A glutamate carries its negative charge on a largely helical face of the DUF4365 domain-containing protein from Cyanophyceae, among leucines, glutamines and aromatic residues. This face is the target of a nanobody with three binding loops, CDR1, CDR2 and CDR3. All structures and outcomes here come from a prediction model rather than experiment, so real binding may differ.

The target, possibly one domain of the full protein: MENKSCFHWIVRNNFDDADFWLVNKGSLKDLGNPVKQFQPYYTGLKCPVLILPEYGYYLCVYFQQIGVWRKYAIGATNYQSLRITDIRRIFNELSQQHSMQYNGGINVKITY

The starting nanobody: QVQLQESGGGLVQAGDSLRLSCAASGRSISPYTVGWFRQAPGKEREFVAGISPVFGGTHYADFVKGRFTISRDNVKNTVYLQMNSLKPEDTAVYYCAARGSLLIGTSEGDYDYWGQGTQVTVSS

Co-folded model of the target and the binder:
Amino acid sequence: MENKSCFHWIVRNNFDDADFWLVNKGSLKDLGNPVKQFQPYYTGLKCPVLILPEYGYYLCVYFQQIGVWRKYAIGATNYQSLRITDIRRIFNELSQQHSMQYNGGINVKITY
Amino acid sequence: QVQLQESGGGLVQAGDSLRLSCAASGRSISPYTVGWFRQAPGKEREFVAGISPVFGGTHYADFVKGRFTISRDNVKNTVYLQMNSLKPEDTAVYYCAARGSLLIGTSEGDYDYWGQGTQVTVSS
């Protein structure tokens, strides 16, 4: 059973119909960079209804700049990768945090 | 490996304001969700406030909502807790904590990195 909510990101490899793609191989400084050119091996993202693709693109630029992907990088120091399962984990967390902020009153009641 | 250091605690009178700082070192605080917890003598640590790196997201415990404001300054690598209208019941050691998730957790077990705490004492 899957949440089809307006906060859900679609995350797939070999996803030529995505809004944009994340670099998932290379050096740490490149991992997670959004790009607008399809590659079969890049992880494609389709933004949820409440996020314009242009906003989603720059949110991913922001993620890379602040170092969100650092702990998920695997491999040699100068040749690393991101697994799609870790990318999915981040976008699931993003969906949940987005939903919590959109629904503000619910966040207030979850302290217990 | 992020290291956290709280500061700004002290002795104040009821009704006063105080701003706590949680300075991060070793790594940027930018990708971390940060929470403030407090522990009064003989009590468990309890969640006070949290801030996510995304959507300006914040969350407050019911007992402090409206009086406290959490904020972050990624340039200074610091998270703040502005505490207004302090009450004697707010007397506690205040801890900041960080986790590598975008989600604000409300349990101390949700957080991986902890400061050593700063004492806040509110006299009547």

Numbering is sequential along each chain, not by an antibody scheme. Every substitution is in the nanobody, and each step is compared with the baseline, the best design so far.

What does Ser101Ile do in CDR3? The modelled interface deteriorates sharply. Serine hydrogen-bonds to the target's Glu93, whereas isoleucine can only rest against it. Other contacts change too, but the likely cost is replacing the carboxylate's polar partner with hydrocarbon.

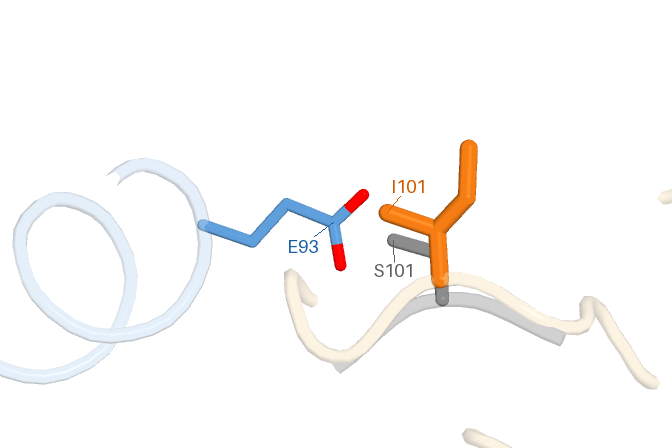
Ser101Ile beside the target's Glu93, with the old side chain gray, the new one orange and target residues blue. Throughout, dashed lines are the polar contacts of just the one model drawn; the text goes by what most predictions agree on, which may be fewer bonds.

How does Arg27Lys fare in CDR1? The modelled interface is essentially unchanged, and the baseline stays. Arginine lies against the target's Arg70, positive charge beside positive charge, while lysine makes no lasting contact. Lost packing and relieved repulsion may cancel, or neither may matter much.

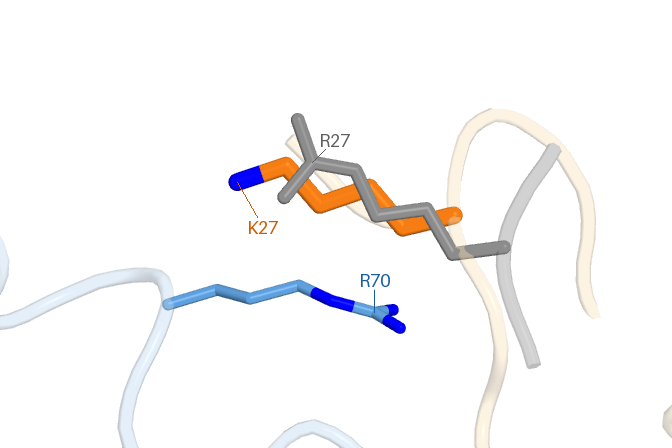
Arg27Lys near the target's Arg70.

What follows from Leu102Ile in CDR3? The modelled interface deteriorates greatly. Both isomers touch the target's Glu93 and Leu94 and hydrogen-bond to Glu93 through the backbone, but only leucine reaches the target's Phe63. Isoleucine branches closer to the backbone, so shape seems to matter here as well as hydrophobicity.

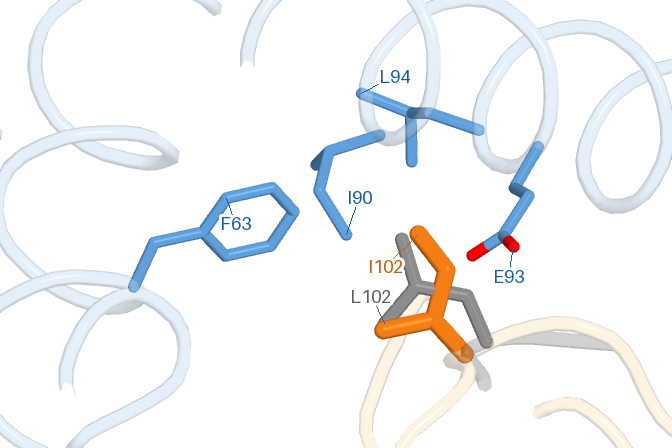
Leu102Ile with the target's Phe63, Ile90, Glu93 and Leu94.

What about Pro53Thr in CDR2, with Leu102Pro and Thr106Ser in CDR3? Together they make the modelled interface deteriorate severely, leaving no reliable pose. In the baseline, Pro53's backbone bonds to the target's Tyr62, and Thr106 has no steady partner. Proline at 102 lacks both leucine's reach and a backbone NH, a plausible cause, though the substitutions cannot be separated.

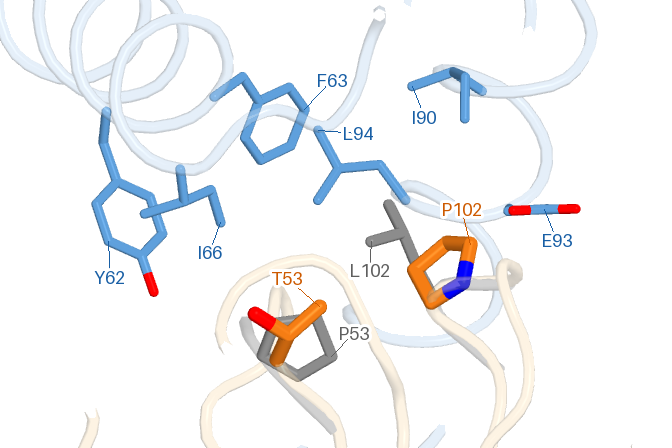
Leu102Pro and Pro53Thr laid onto the earlier pose, near the target's Tyr62, Phe63, Glu93 and Leu94.

How does the nanobody respond to Val54Pro in CDR2 with Leu102Lys? The modelled interface deteriorates badly, and the model cannot place the binder with confidence. Val54 and Leu102 both lean on the target's Phe63 and Leu94. Proline may distort one loop, while lysine would bring the other's charge to this oily patch.

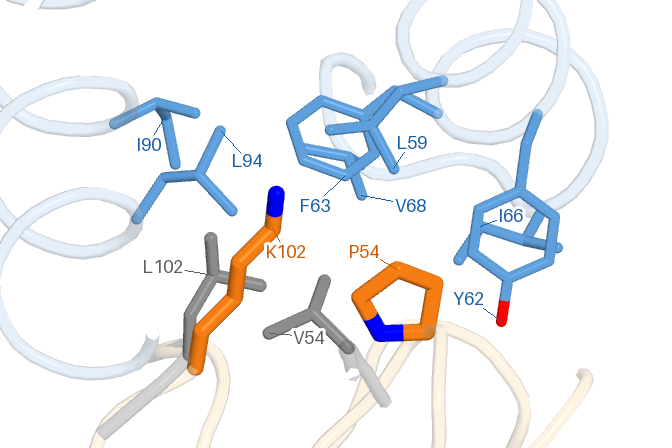
Leu102Lys and Val54Pro laid onto the earlier pose, near the target's Phe63 and Leu94.

What comes of Arg99Asp and Leu103Ile, both in CDR3? There is a large deterioration in the modelled interface, and the pose becomes uncertain. Leu103 lies along the target's Glu93, Gln96 and Gln97, while Arg99 has no steady target contact. Either the altered branching or the charge reversal could be responsible.

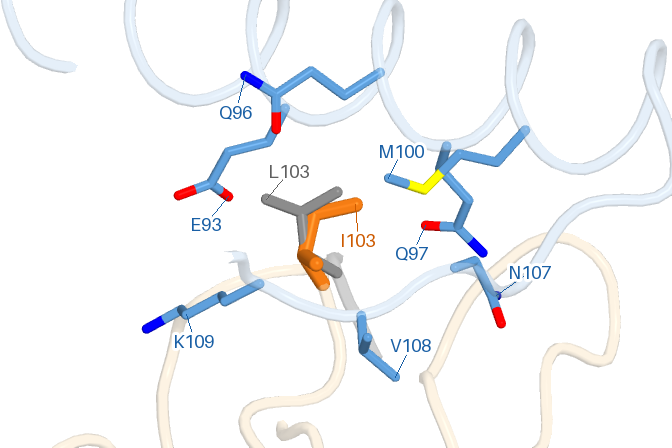
Leu103Ile with the target's Glu93, Gln96, Gln97 and Met100.

Where do Phe55Tyr in CDR2 and Leu102Glu lead? The modelled interface deteriorates steeply, with no dependable pose. Phe55 sits against the target's Leu94 and His98, and tyrosine adds a hydroxyl to its ring. Glutamate at 102 would put a negative charge beside the target's Glu93, making it the likelier, though unproven, cause.

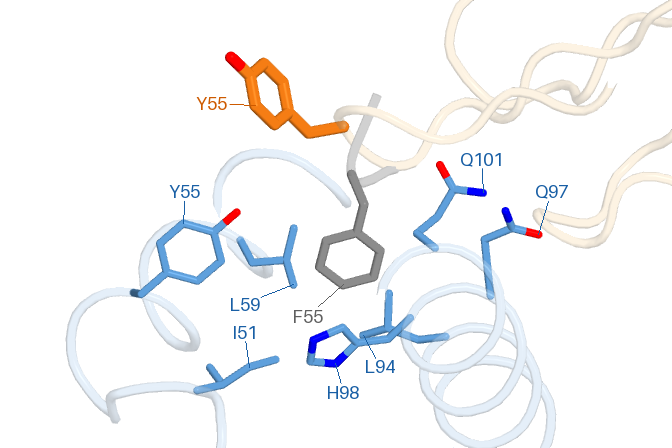
Phe55Tyr laid onto the earlier pose, near the target's Leu94, Gln97 and His98.

What does Phe55Gly do alone? The modelled interface deteriorates. The ring's packing on the target's Leu94 and His98 gives way to faint contact with its Gln101 and Ile110. The pose shifts, and although the binder's Ser30 and Ser52 gain hydrogen bonds, Pro53 loses its bond to the target's Tyr62. Glycine's flexibility may unsettle the loop.

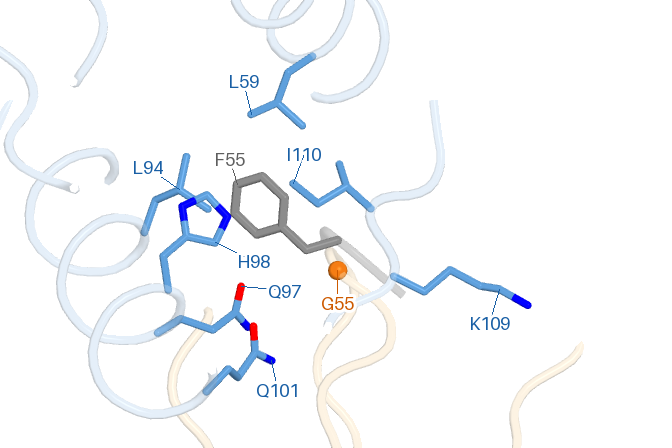
Phe55Gly with the target's Leu94, His98, Gln101 and Ile110.

How do Val54Ile and Gly57Arg work out in CDR2? The modelled interface deteriorates markedly. Isoleucine keeps valine's contacts with the target's Phe63 and Gln97 but loses Leu94. Arginine reaches the target's Met100, where glycine only grazed Gln97 and Gln101. The pose moves and Pro53's hydrogen bond disappears, perhaps because the loop cannot accommodate the added bulk.

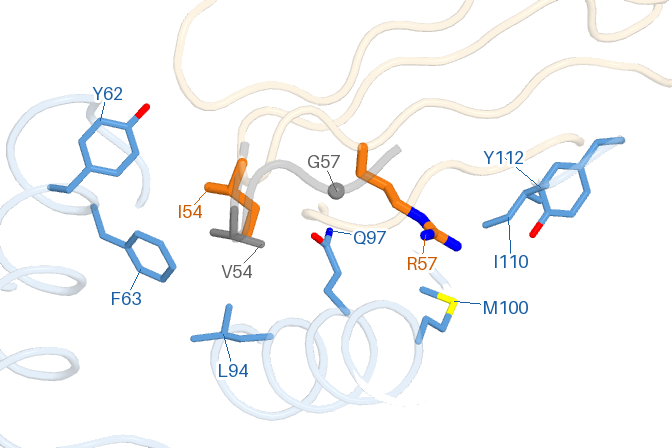
Val54Ile and Gly57Arg with the target's Phe63, Leu94, Gln97 and Met100.

What is the effect of Leu102Arg? By itself it makes the modelled interface deteriorate drastically, and no trustworthy pose remains. Arginine could in principle pair with the target's Glu93, but it replaces a leucine nestled against Phe63 and Leu94. A long, charged side chain apparently cannot supply that nonpolar fit.

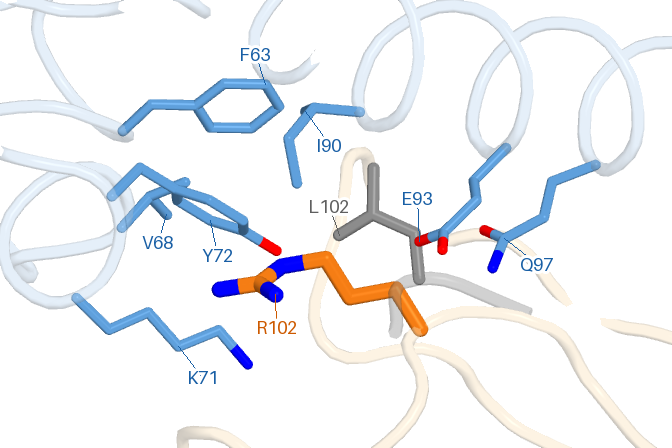
Leu102Arg with the target's Phe63, Ile90, Glu93 and Gln97.

What happens with Ile104Leu in CDR3? The modelled interface improves, and this becomes the baseline. Both residues hydrogen-bond to the target's Gln97 through the backbone. Nearby, the binder's Leu103 gains the target's Met100, while Leu102 and Leu103 stop packing against Glu93. The loop may settle more comfortably, but the contacts do not clearly explain the gain.

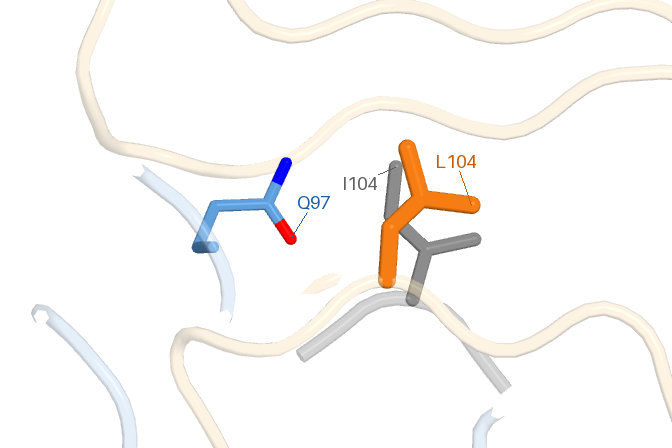
Ile104Leu beside the target's Gln97.

What do Ser30Arg in CDR1 and Gly100Phe in CDR3 bring? The modelled interface improves, and both are carried forward. Arginine touches the target's Ile66, as serine did. Phenylalanine trades glycine's backbone bond to the target's Lys71 for packing across Val68, Lys71 and Tyr72. The pose shifts, moving the binder's Leu103 from Met100 back to Glu93. Covering more nonpolar surface may help, but neither substitution is tested alone.

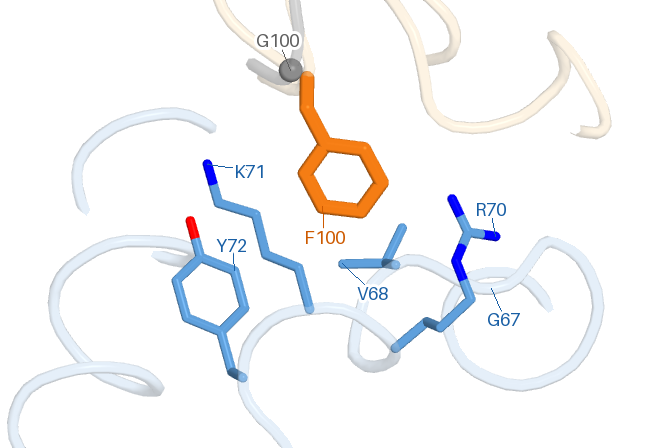
Gly100Phe with the target's Val68, Lys71 and Tyr72.

What if Arg30Ser and Phe100Gly are combined with Gly57Arg? The modelled interface deteriorates heavily, and the binder's placement is unresolved. The reversals remove the arginine at the target's Ile66 and the ring at its Val68. Since the previous baseline holds a pose without either, suspicion falls on arginine crowding position 57.

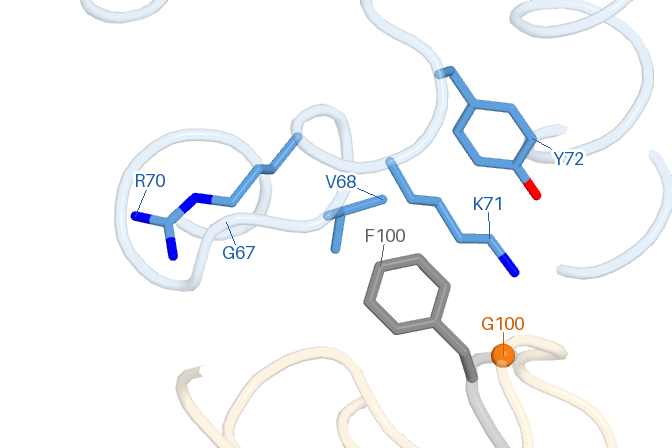
Phe100Gly with the target's Val68, Lys71 and Tyr72.

How do Phe55Tyr, Ser101Ala and Leu103Gly fare together? A major deterioration of the modelled interface follows. Tyrosine keeps contact with the target's Leu59, Leu94 and His98 but lacks the backbone bond that Phe55 now makes to Gln101. Alanine forfeits serine's hydrogen bond to the target's Glu93, and glycine gives up leucine's packing along that helix. A new bond from the binder's Tyr32 to the target's Arg70 apparently cannot compensate.

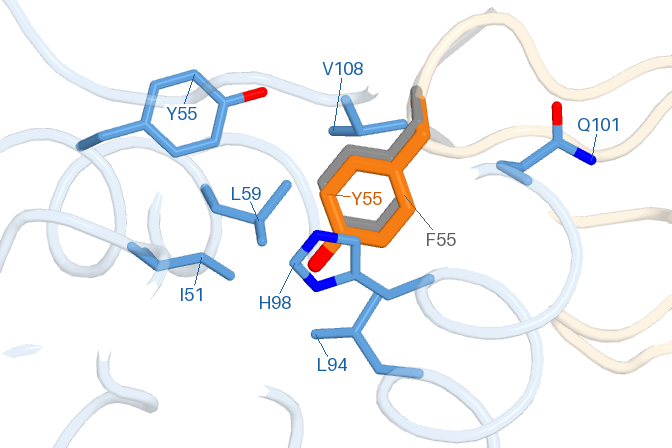
Phe55Tyr with the target's Leu59, Leu94, His98 and Gln101.

What does Phe100Leu change? The modelled interface deteriorates. Leucine touches the target's Lys71 and bonds to it through the backbone, but loses Val68 and Tyr72. The binder's Phe55 also loses its bond to the target's Gln101. A broad ring seems to cover this patch better than a smaller aliphatic side chain.

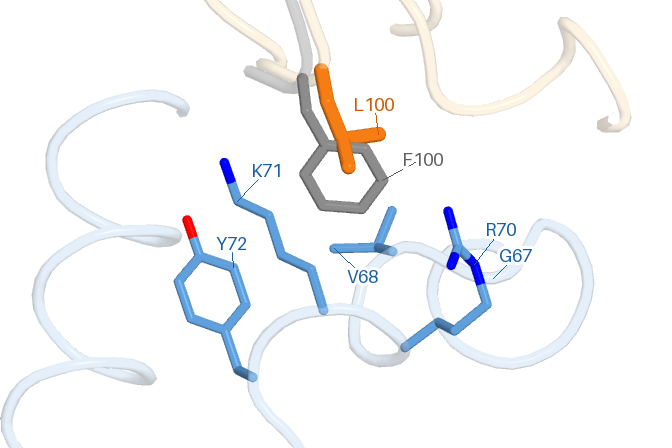
Phe100Leu with the target's Val68, Lys71 and Tyr72.

What results from Phe55Val, with Gly105Ala and Asp110Lys in CDR3? The modelled interface improves, so all three enter the baseline. Valine sheds the ring's packing, including that on the target's Leu94 and His98, yet keeps the backbone bond to Gln101. Alanine brushes the target's Ile110, and lysine, like the aspartate before it, has no steady partner. The binder's His59 gains the target's Ile106, while Val54 loses Phe63. These contacts leave the gain largely unexplained, but the ring at 55 is dispensable in this combination.

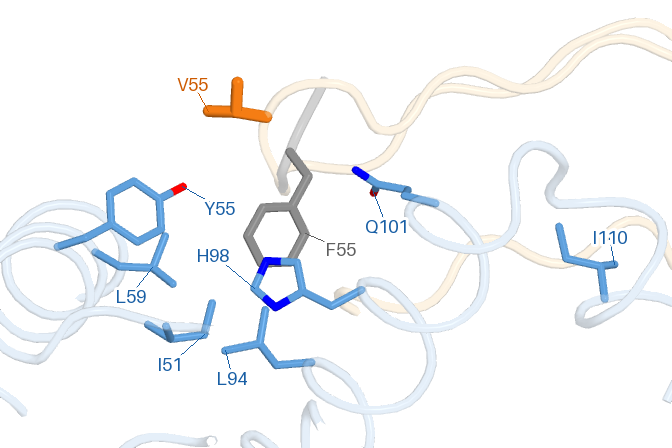
Phe55Val with the target's Leu94, His98, Gln101 and Ile110.

What about Pro53Ala, Gly57Ile and Leu103Val? The modelled interface deteriorates strongly, and no credible pose emerges. Alanine loosens the backbone that bonds to the target's Tyr62, isoleucine adds bulk near its Gln97 and Gln101, and valine shortens a side chain spanning Glu93 to Met100. Any of these could contribute.

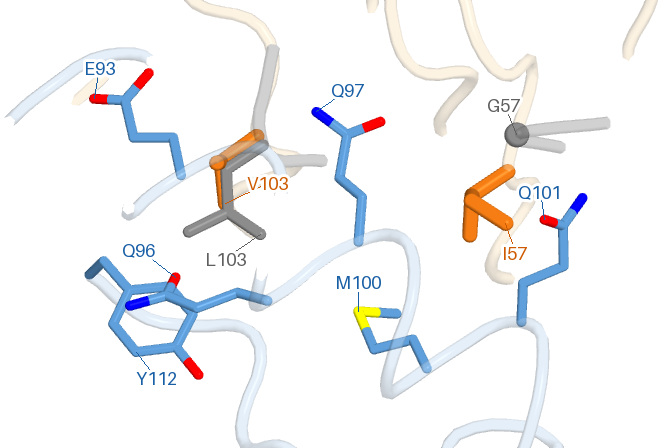
Leu103Val and Gly57Ile with the target's Glu93, Gln97, Met100 and Gln101.

How do Ser101Asn, Leu102Pro and Leu104Phe play out in CDR3? The modelled interface deteriorates by a wide margin, leaving the pose in doubt. The original residues hydrogen-bond to the target's Glu93 and Gln97 and pack against its Phe63, Leu94 and Ile110. Proline could disrupt this backbone arrangement, though the larger asparagine and phenylalanine may share the blame.

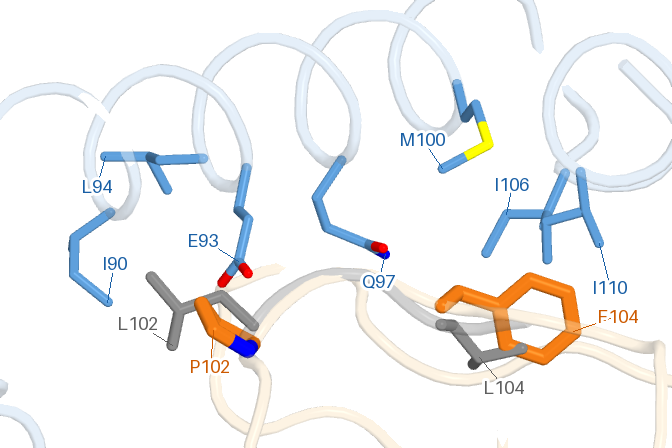
Leu102Pro and Leu104Phe laid onto the earlier pose, near the target's Glu93, Leu94, Gln97 and Ile110.

The best design overall carries Ser30Arg, Phe55Val, Gly100Phe, Ile104Leu, Gly105Ala and Asp110Lys. Its modelled interface is confidently predicted and greatly improved over the start.

Its sequence: QVQLQESGGGLVQAGDSLRLSCAASGRSIRPYTVGWFRQAPGKEREFVAGISPVVGGTHYADFVKGRFTISRDNVKNTVYLQMNSLKPEDTAVYYCAARFSLLLATSEGKYDYWGQGTQVTVSS

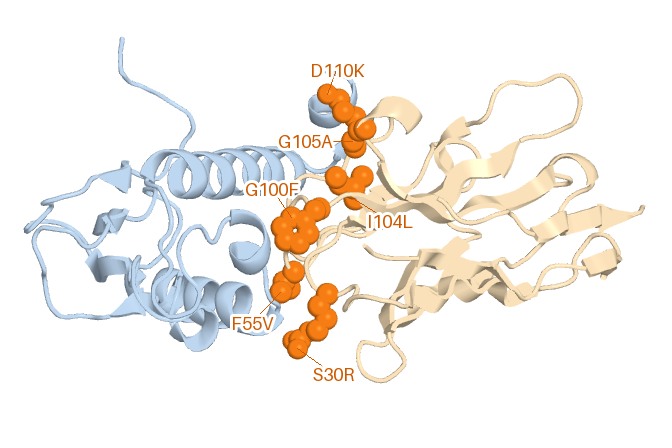
The final complex, with the target pale blue, the binder pale orange and side chains that differ from the start as orange spheres.

The predictions favor a CDR3 fitted closely to the target helix bearing Glu93 and Gln97. They prefer a small hydrogen-bonding serine at binder position 101 for Glu93, leucine at 102 for Phe63 and Leu94, and leucine at 104, whose backbone bonds to Gln97. Leucine also appears suited to 103, though it is only ever replaced in combinations. At 100, an aromatic ring against the target's Val68 and Lys71 is preferred to leucine.

In CDR2, the favored design keeps Pro53 bonded to the target's Tyr62, Val54 against Leu94 and Val55's backbone bonded to Gln101, while the binder's His59 and framework Asp62 hydrogen-bond to the target's Asn107. The predictions argue against charge, proline or even isoleucine at binder position 102, isoleucine at 101, glycine at 55 and, less certainly, bulky residues at 57.